The target is a TonB C-terminal domain-containing protein from Sphingomonas.

Target sequence: MIALFLALQAAASVVAPPTDWSALPPLRLSTTPDYPALMTQFVHDEVAAGRCAAPPAVAGKVSIKVDMVVLISPSGDTLRIVPKAINCPTVEQFAAGVVQKAARGNLAGAPPASDSWYRTGMTLSW

Starting minibinder sequence: NNKEKFEEFKRIFLELVKIKKKNPAFKRYAPAIFMQFYLFSDYDGVEEEAFEEFFKEIKEELEKD

Folding the sequences together gives this model.
């Protein structure tokens, strides 16, 4: 009894993110967050300083995309956010913070029946 | 009073920048540290322009000397 319960507890206490993000449902928010100009300015400055490499411009715009996976509890709480590594630690952590703030009390629809991973992302362009 | 708390934060943070700006790790991460404060502060009533102005001040101080 106790050994089986402890083994189940250990397995439930470590939830690794999926390796394949393409099958995950998208994180849906009730309201779309507003991204003030300061957020774009920060990411632009990280690229300009050489701390982040941007891909070539597309249609005249430079864009940085940070894909993320988010673990959501049945209570609608964000348990874990894992940004995709793009060799921009400052921008990765910033983007995770933006999503954490945007998701607080703002999920659309019913929360999941059990801890579940969702995919989301943040794109900044200039 | 949130405006008073914001002014106190600005004073403390800018003093930290002045002291630590020659440390390469701090100089690299100070803008990101400010952005975490910006995201999670509850300085309701502080205008966006005040954060933008202070961000500019931080960047200018980091580049002195």
């Amino acid at each position: 009894m106790i050994a089986l319960f402890l083994a189940l507890q250990a397995a439930a206490s470590v939830v690794a993110p999926p390796t394949d993000w393409s099958a995950l449902p998208p994180l849906r928010l009730s309201t779309t967050p507003d991204y003030p100009a300061l957020m774009t300015q920060f990411v632009h400055d990280e690229v300009a300083a050489g701390r982040c490499a941007a891909p070539p411009a597309v249609a005249g715009k430079v864009s940085i995309k940070v894909d993320m996976v988010v673990l959501i509890s049945p209570s609608g709480d964000t348990l874990r956010i894992v940004p995709k590594a793009i060799n921009c630690p400052t921008v990765e952590q910033f983007a995770a913070g933006v999503v954490q703030k945007a998701a607080r009390g703002n999920l659309a629809g019913a929360p999941p029946a059990s801890d579940s991973w969702y995919r989301t992302g943040m794109t900044l362009s200039w | 009073n949130n405006k008073e708390k914001f002014e106190e934060f600005k004073r403390i943070f800018l003093e930290l920048v002045k002291i630590k700006k020659k440390n390469p790790a701090f100089k690299r991460y100070a803008p990101a540290i400010f952005m975490q404060f910006y995201l999670f502060s509850d300085y309701d009533g502080v205008e966006e322009e005040a954060f933008e102005e202070f961000f500019k001040e931080i960047k200018e101080e980091l580049e002195k000397d």

Nothing here is measured in a lab: every structure and outcome is a computational prediction.

## Design 1: F55Y

Binder Phe55, on helix 3, rests against the target's Leu38, Gln41 and Phe42. Is F55Y likely to gain or lose affinity?

Result: It is predicted to gain affinity. Tyr55 keeps those contacts and adds a hydrogen bond to target Asp45. Tyrosine probably suits this spot because its ring covers nonpolar surface while its hydroxyl reaches an acidic neighbour. F55Y is carried forward in the best design so far.

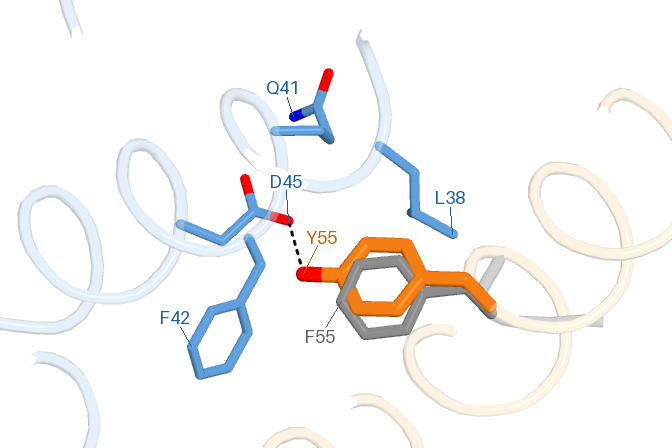
F55Y, with the old side chain in gray, the new one in orange, and target Leu38, Gln41, Phe42 and Asp45 in blue. These views use one predicted model apiece and draw its polar contacts as dashes; the text follows the consensus of the predictions, so the two can differ.

## Design 2: P31V+Y38K+F40L+E48M

Binder Pro31 touches target Phe42, and binder Glu48 touches target Pro36. The binder's Tyr38 covers target Leu38 and Met39, while its Phe40 lies over target Gly97, Gln100 and Lys101. With P31V+Y38K+F40L+E48M, would the binder hold on more firmly?

Result: No, the predicted hold is far weaker. Val31 and Met48 keep their partners, but Lys38 loses target Met39 and Leu40 makes no lasting contact. Removing two aromatic rings is a plausible cause, though neither change is isolated here.

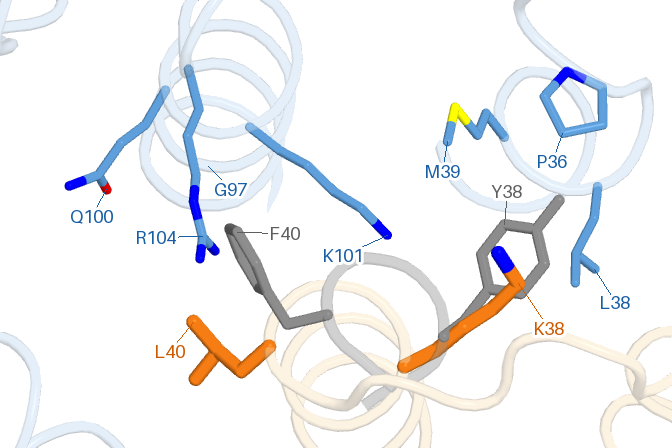
F40L and Y38K, with target Leu38, Met39, Gly97, Gln100 and Lys101.

## Design 3: A32G+M35L+Q36M+L39F

Along binder helix 2, Ala32 meets target Phe42 and Thr90, Met35 meets target Leu38, Phe42 and Phe94, and Gln36 grazes the surface. Binder Leu39 sits against target Phe94, Gly97 and Val98, its backbone hydrogen-bonded to target Lys101. Tighter or looser binding after A32G+M35L+Q36M+L39F?

Result: Much looser, by prediction. Leu35 keeps its partners and Met36 settles against target Phe94 and Gly97, but Gly32 hardly reaches the target. Phe39 shifts toward target Pro36 and Met39 and loses the hydrogen bond. Too little bulk at 32 and too much at 39 may spoil the fit.

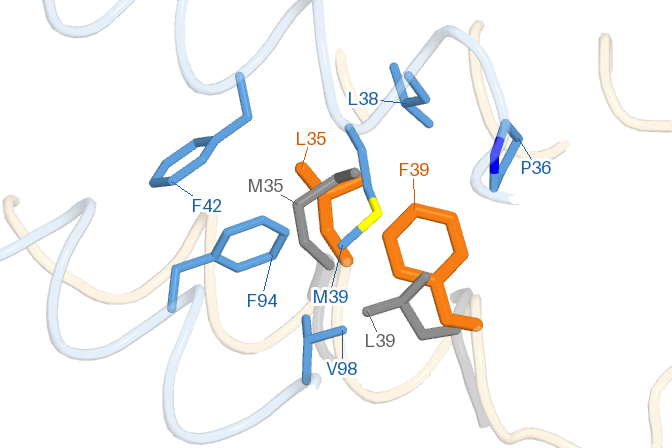
L39F and M35L, with the old binder laid onto the new pose, beside target Leu38, Met39, Phe42, Phe94 and Val98.

## Design 4: Y38Q

Binder Tyr38 lies against the target's Leu38 and Met39. What's the verdict on Y38Q?

Result: Unfavourable, with far weaker predicted binding. Gln38 leaves both partners and touches target Pro36 instead. A slim, polar side chain is probably a poor substitute for a broad ring on this hydrophobic patch.

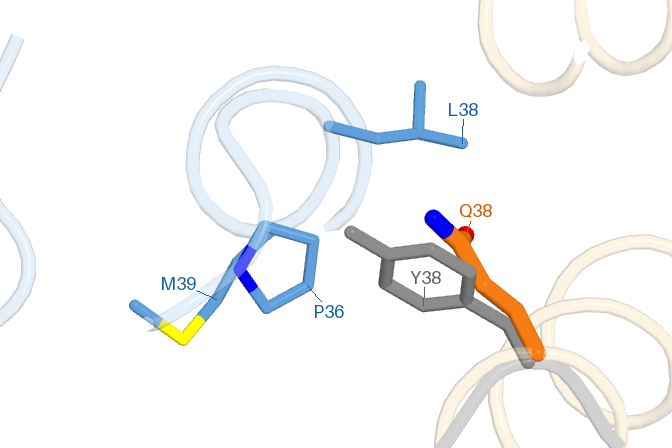
Y38Q, with target Pro36, Leu38 and Met39.

## Design 5: F34L+F40V+E48D+K59R

In the binder, Phe34 brushes target Leu38, Phe40 covers target Gly97, Gln100 and Lys101, Glu48 touches target Pro36, and Lys59 forms a salt bridge with target Asp45. Is affinity likely to rise or fall with F34L+F40V+E48D+K59R?

Result: It is expected to fall sharply. Asp48 keeps its contact and Arg59 pairs with both target Asp45 and Glu46, but Leu34 and Val40 have no stable partners. The extra salt bridge apparently cannot make up for the lost packing.

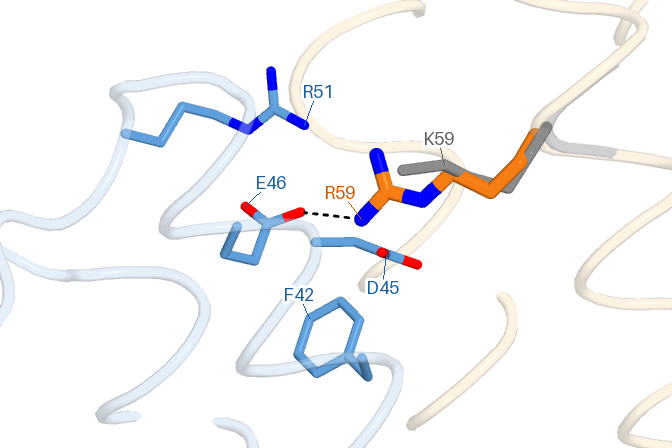
K59R, with target Phe42, Asp45, Glu46 and Arg51.

## Design 6: P31D

Binder Pro31 leans on the ring of target Phe42. Would P31D give a firmer grip?

Result: No, the modelled grip is less firm. Asp31 gains a salt bridge with target Arg51, but gives up the ring contact and sits near the negative charge of target Glu46. Repulsion and lost packing probably outweigh the new pairing.

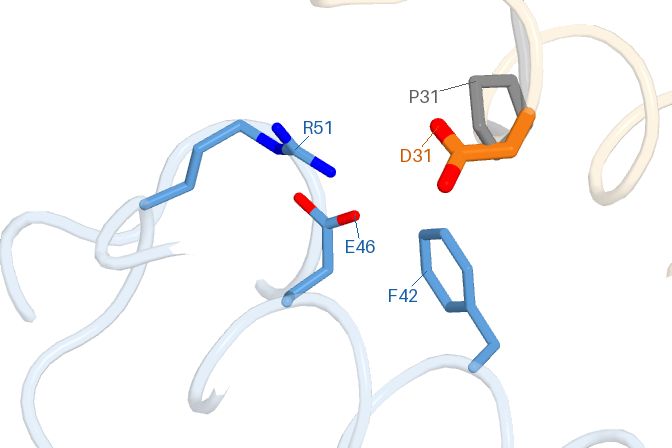
P31D, with target Phe42, Glu46 and Arg51.

## Design 7: R28K+Q36R+L39F+F51V

Binder Arg28 lies against target Arg51, and binder Leu39 against target Phe94, Gly97 and Val98. The binder's Gln36 and Phe51 make only glancing contact. Does R28K+Q36R+L39F+F51V tighten or loosen binding?

Result: It is predicted to loosen binding greatly. The binder cannot be placed reliably on the target, so contacts cannot explain the drop. L39F also appears in Design 3, which makes it a suspect without proving anything.

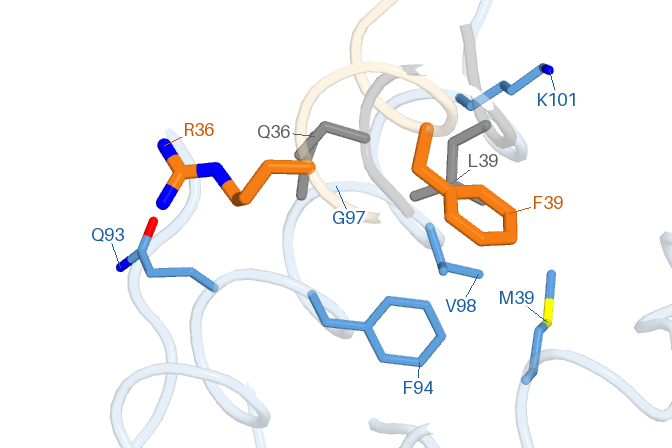
L39F and Q36R, with target Gln93, Phe94, Gly97, Val98 and Lys101.

## Design 8: Q36M

Binder Gln36 only skims the target's Gln93, Phe94 and Gly97. What's the verdict on Q36M alone?

Result: Neutral, with predicted binding about the same. Met36 rests on target Gly97, and binder Met35 and Leu39 pick up target Met39, to no clear benefit. This suggests that the other mutations drive the loss in Design 3. Q36M is not carried forward.

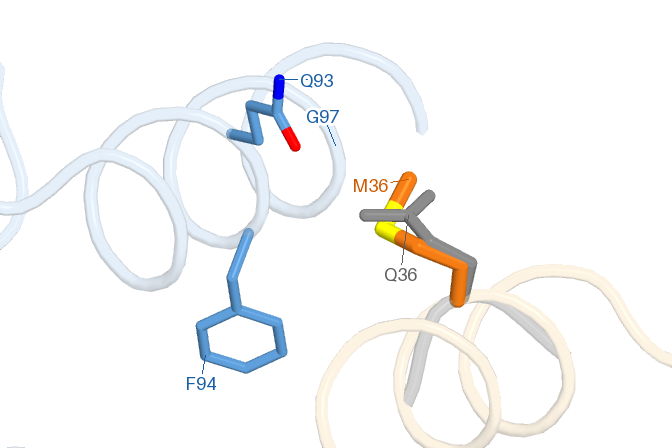
Q36M, with target Gln93, Phe94 and Gly97.

## Design 9: Y55H

Binder Tyr55 contacts target Leu38, Gln41 and Phe42 and hydrogen-bonds to target Asp45. Is the Y55H variant likely to gain or lose affinity?

Result: It is predicted to lose a great deal. His55 retains only target Leu38. Its smaller, more polar ring seems unable to span the surface that both phenylalanine and tyrosine cover, and the hydrogen bond is gone too.

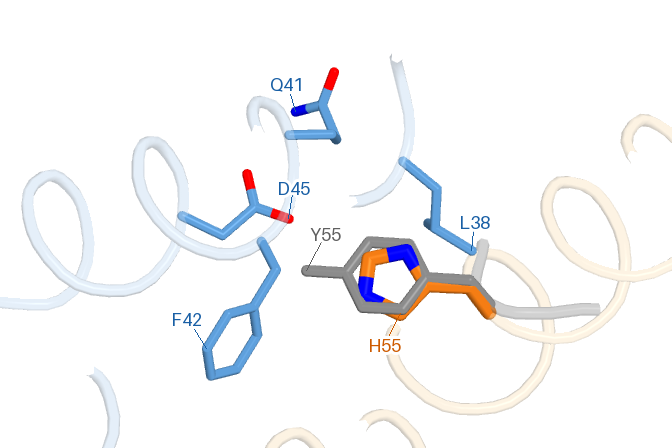
Y55H, with target Leu38, Gln41, Phe42 and Asp45.

## Design 10: F34P+Q36M+L39Q+F51L

The binder's Phe34, Gln36 and Phe51 touch the target lightly, while its Leu39 nestles against target Phe94, Gly97 and Val98. Would the binder hold more firmly with F34P+Q36M+L39Q+F51L?

Result: No, far less firmly, according to the prediction. No trustworthy bound arrangement emerges, so there are no contacts to interpret. On general grounds, proline at 34 could disrupt helix 2, and glutamine at 39 would face a hydrophobic patch with a polar group.

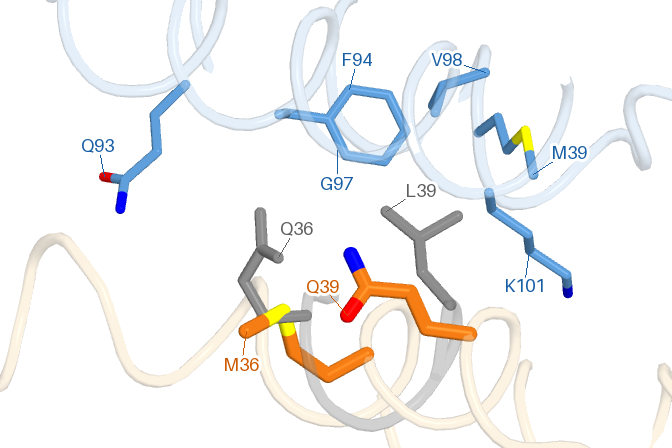
L39Q and Q36M, with the variant laid onto the earlier design's pose, beside target Gln93, Phe94, Gly97 and Val98.

## Design 11: R28H+Y38P+L39Y+F40V

Binder Arg28 touches target Arg51, and binder Tyr38 covers target Leu38 and Met39. The binder's Leu39 and Phe40 sit on the target helix around Gly97. Tighter or looser after R28H+Y38P+L39Y+F40V?

Result: Far looser in the prediction, and the binder shifts position. Pro38 and Val40 now meet target Ala37, Tyr39 reaches target Asp34, Tyr35, Pro36 and Lys101, and His28 just grazes target Thr90. Replacing three adjacent packing residues, one with proline, probably dismantles the surface that seats helix 2.

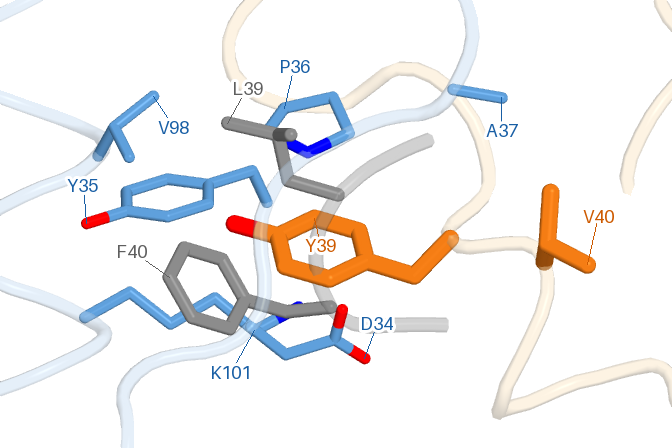
L39Y and F40V, with the old binder laid onto the new pose, beside target Asp34, Tyr35, Pro36, Ala37 and Lys101.

## Design 12: Y29F

Binder Tyr29 rests on target Thr90. What's the verdict on Y29F, which removes its hydroxyl?

Result: Neutral, as computed binding is essentially unchanged. Phe29 keeps that contact and also touches target Pro89, so the hydroxyl appears dispensable. The best design so far keeps Tyr29.

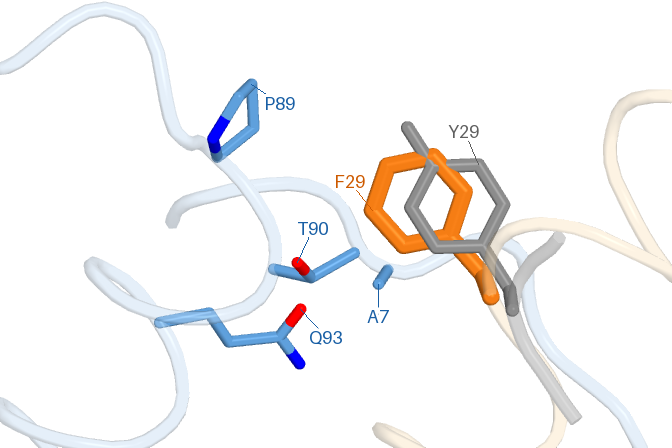
Y29F, with target Pro89, Thr90 and Gln93.

## Design 13: A32L

The small binder residue Ala32 touches target Phe42 and Thr90. Is A32L likely to raise or lower affinity?

Result: It is expected to raise affinity. Leu32 stays on target Phe42 and extends to target Gln93 and Phe94. It probably fills space beside the two aromatic rings that alanine leaves empty, consistent with glycine's poor reach in Design 3. A32L joins F55Y in the best design so far.

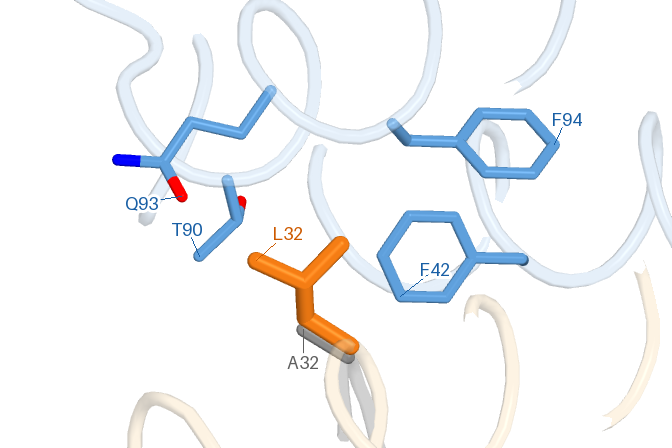
A32L, with target Phe42, Thr90, Gln93 and Phe94.

## Design 14: P31L+M35L+F40K+E61Y

In the binder, Pro31 meets target Phe42, Met35 meets target Leu38, Phe42 and Phe94, and Phe40 covers target Gly97, Gln100 and Lys101. Binder Glu61 has no regular partner. Would P31L+M35L+F40K+E61Y make the hold firmer?

Result: No, the modelled hold is much weaker. Leu31 and Leu35 keep the same neighbours, but neither Lys40 nor Tyr61 engages the target, and binder Tyr38 loses its packing. Losing the ring at 40 may again matter, although the mutations cannot be separated.

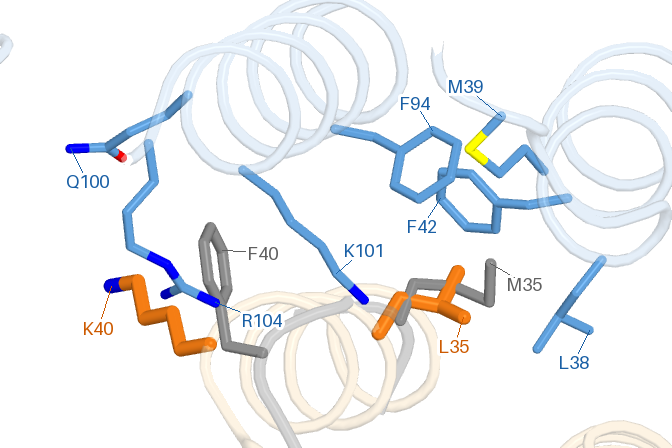
M35L and F40K, with target Leu38, Phe42, Phe94, Gln100 and Lys101.

## Design 15: N2D+K27D+F51Y+F54L

Binder Asn2, Lys27 and Phe54 make no consistent contact with the target, and binder Phe51 only brushes target Leu38. Is binding tighter or looser after N2D+K27D+F51Y+F54L?

Result: Tighter, by prediction. Asp27 just reaches target Arg51, Tyr51 still brushes target Leu38, and binder Asp2 and Leu54 stay out of the interface. Elsewhere, binder Asp42 gains a salt bridge to target Lys101 and binder Glu52 meets target Leu38, while binder Gln36 loses a hydrogen bond to the backbone of target Gln93.

A subtle repacking or a better charge match may be responsible, but the contacts single out no mutation. All four are carried forward.

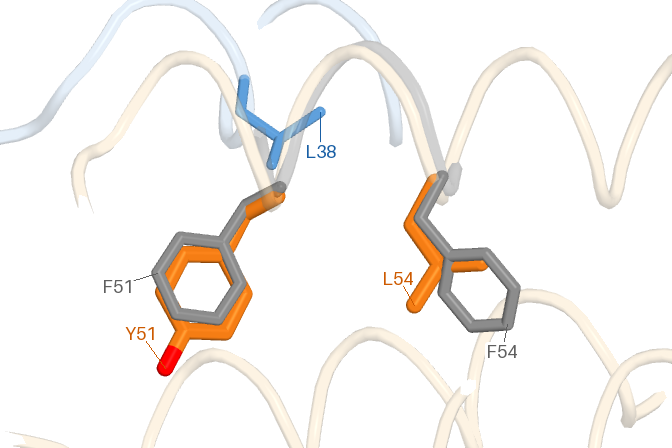
F51Y and F54L, with target Leu38.

## Design 16: K59N

Binder Lys59 forms a salt bridge with target Asp45 but also sits near the positive charge of target Arg51. What's the verdict on K59N?

Result: Neutral, with little change in predicted binding. Asn59 has no lasting target contact, so the loss of an attraction and of a repulsion may roughly cancel. Lys59 stays.

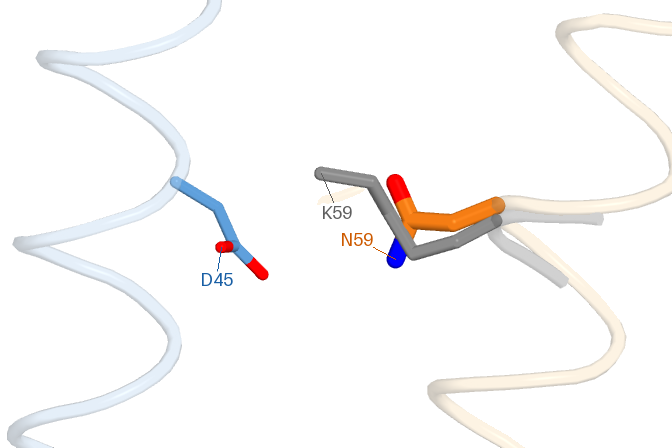
K59N, with target Asp45.

## The best design overall

Design 15 comes out on top, with far better predicted binding than the start. It carries N2D+K27D+A32L+F51Y+F54L+F55Y.

Final sequence: NDKEKFEEFKRIFLELVKIKKKNPAFDRYAPLIFMQFYLFSDYDGVEEEAYEELYKEIKEELEKD

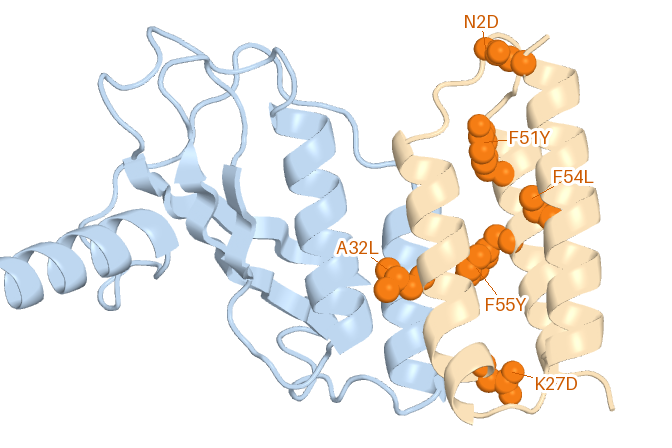
The final complex, with the target in pale blue, the binder in pale orange, and side chains that differ from the start as orange spheres.

## What this target wants from a binder

The predictions favour broad hydrophobic coverage of two helical stretches of the target, one bearing Leu38, Met39 and Phe42, the other Phe94, Gly97 and Val98. Binder helix 2 supplies most of it, with support from helix 3.

Single mutations give the firmest guidance. In the binder, they favour leucine over alanine at 32, tyrosine over glutamine at 38, and nonpolar proline over aspartate at 31. At 55 they favour tyrosine, which combines ring packing with a hydrogen bond to target Asp45.

Binder Met35, Leu39 and Phe40 also look worth keeping, as flexible nonpolar, branched aliphatic and aromatic side chains respectively. Every design that replaces one is predicted to bind far more weakly, though always alongside other mutations. Positions 29, 36 and 59 each tolerate the one substitution tested alone, and N2D+K27D+F51Y+F54L is supported only as a set.

The predictions argue against smaller, more polar side chains at binder positions 38 and 55 and, less certainly, against new prolines within helix 2. They also discourage trading packing for a salt bridge: charge pairs seem at most to supplement a well-fitted hydrophobic face.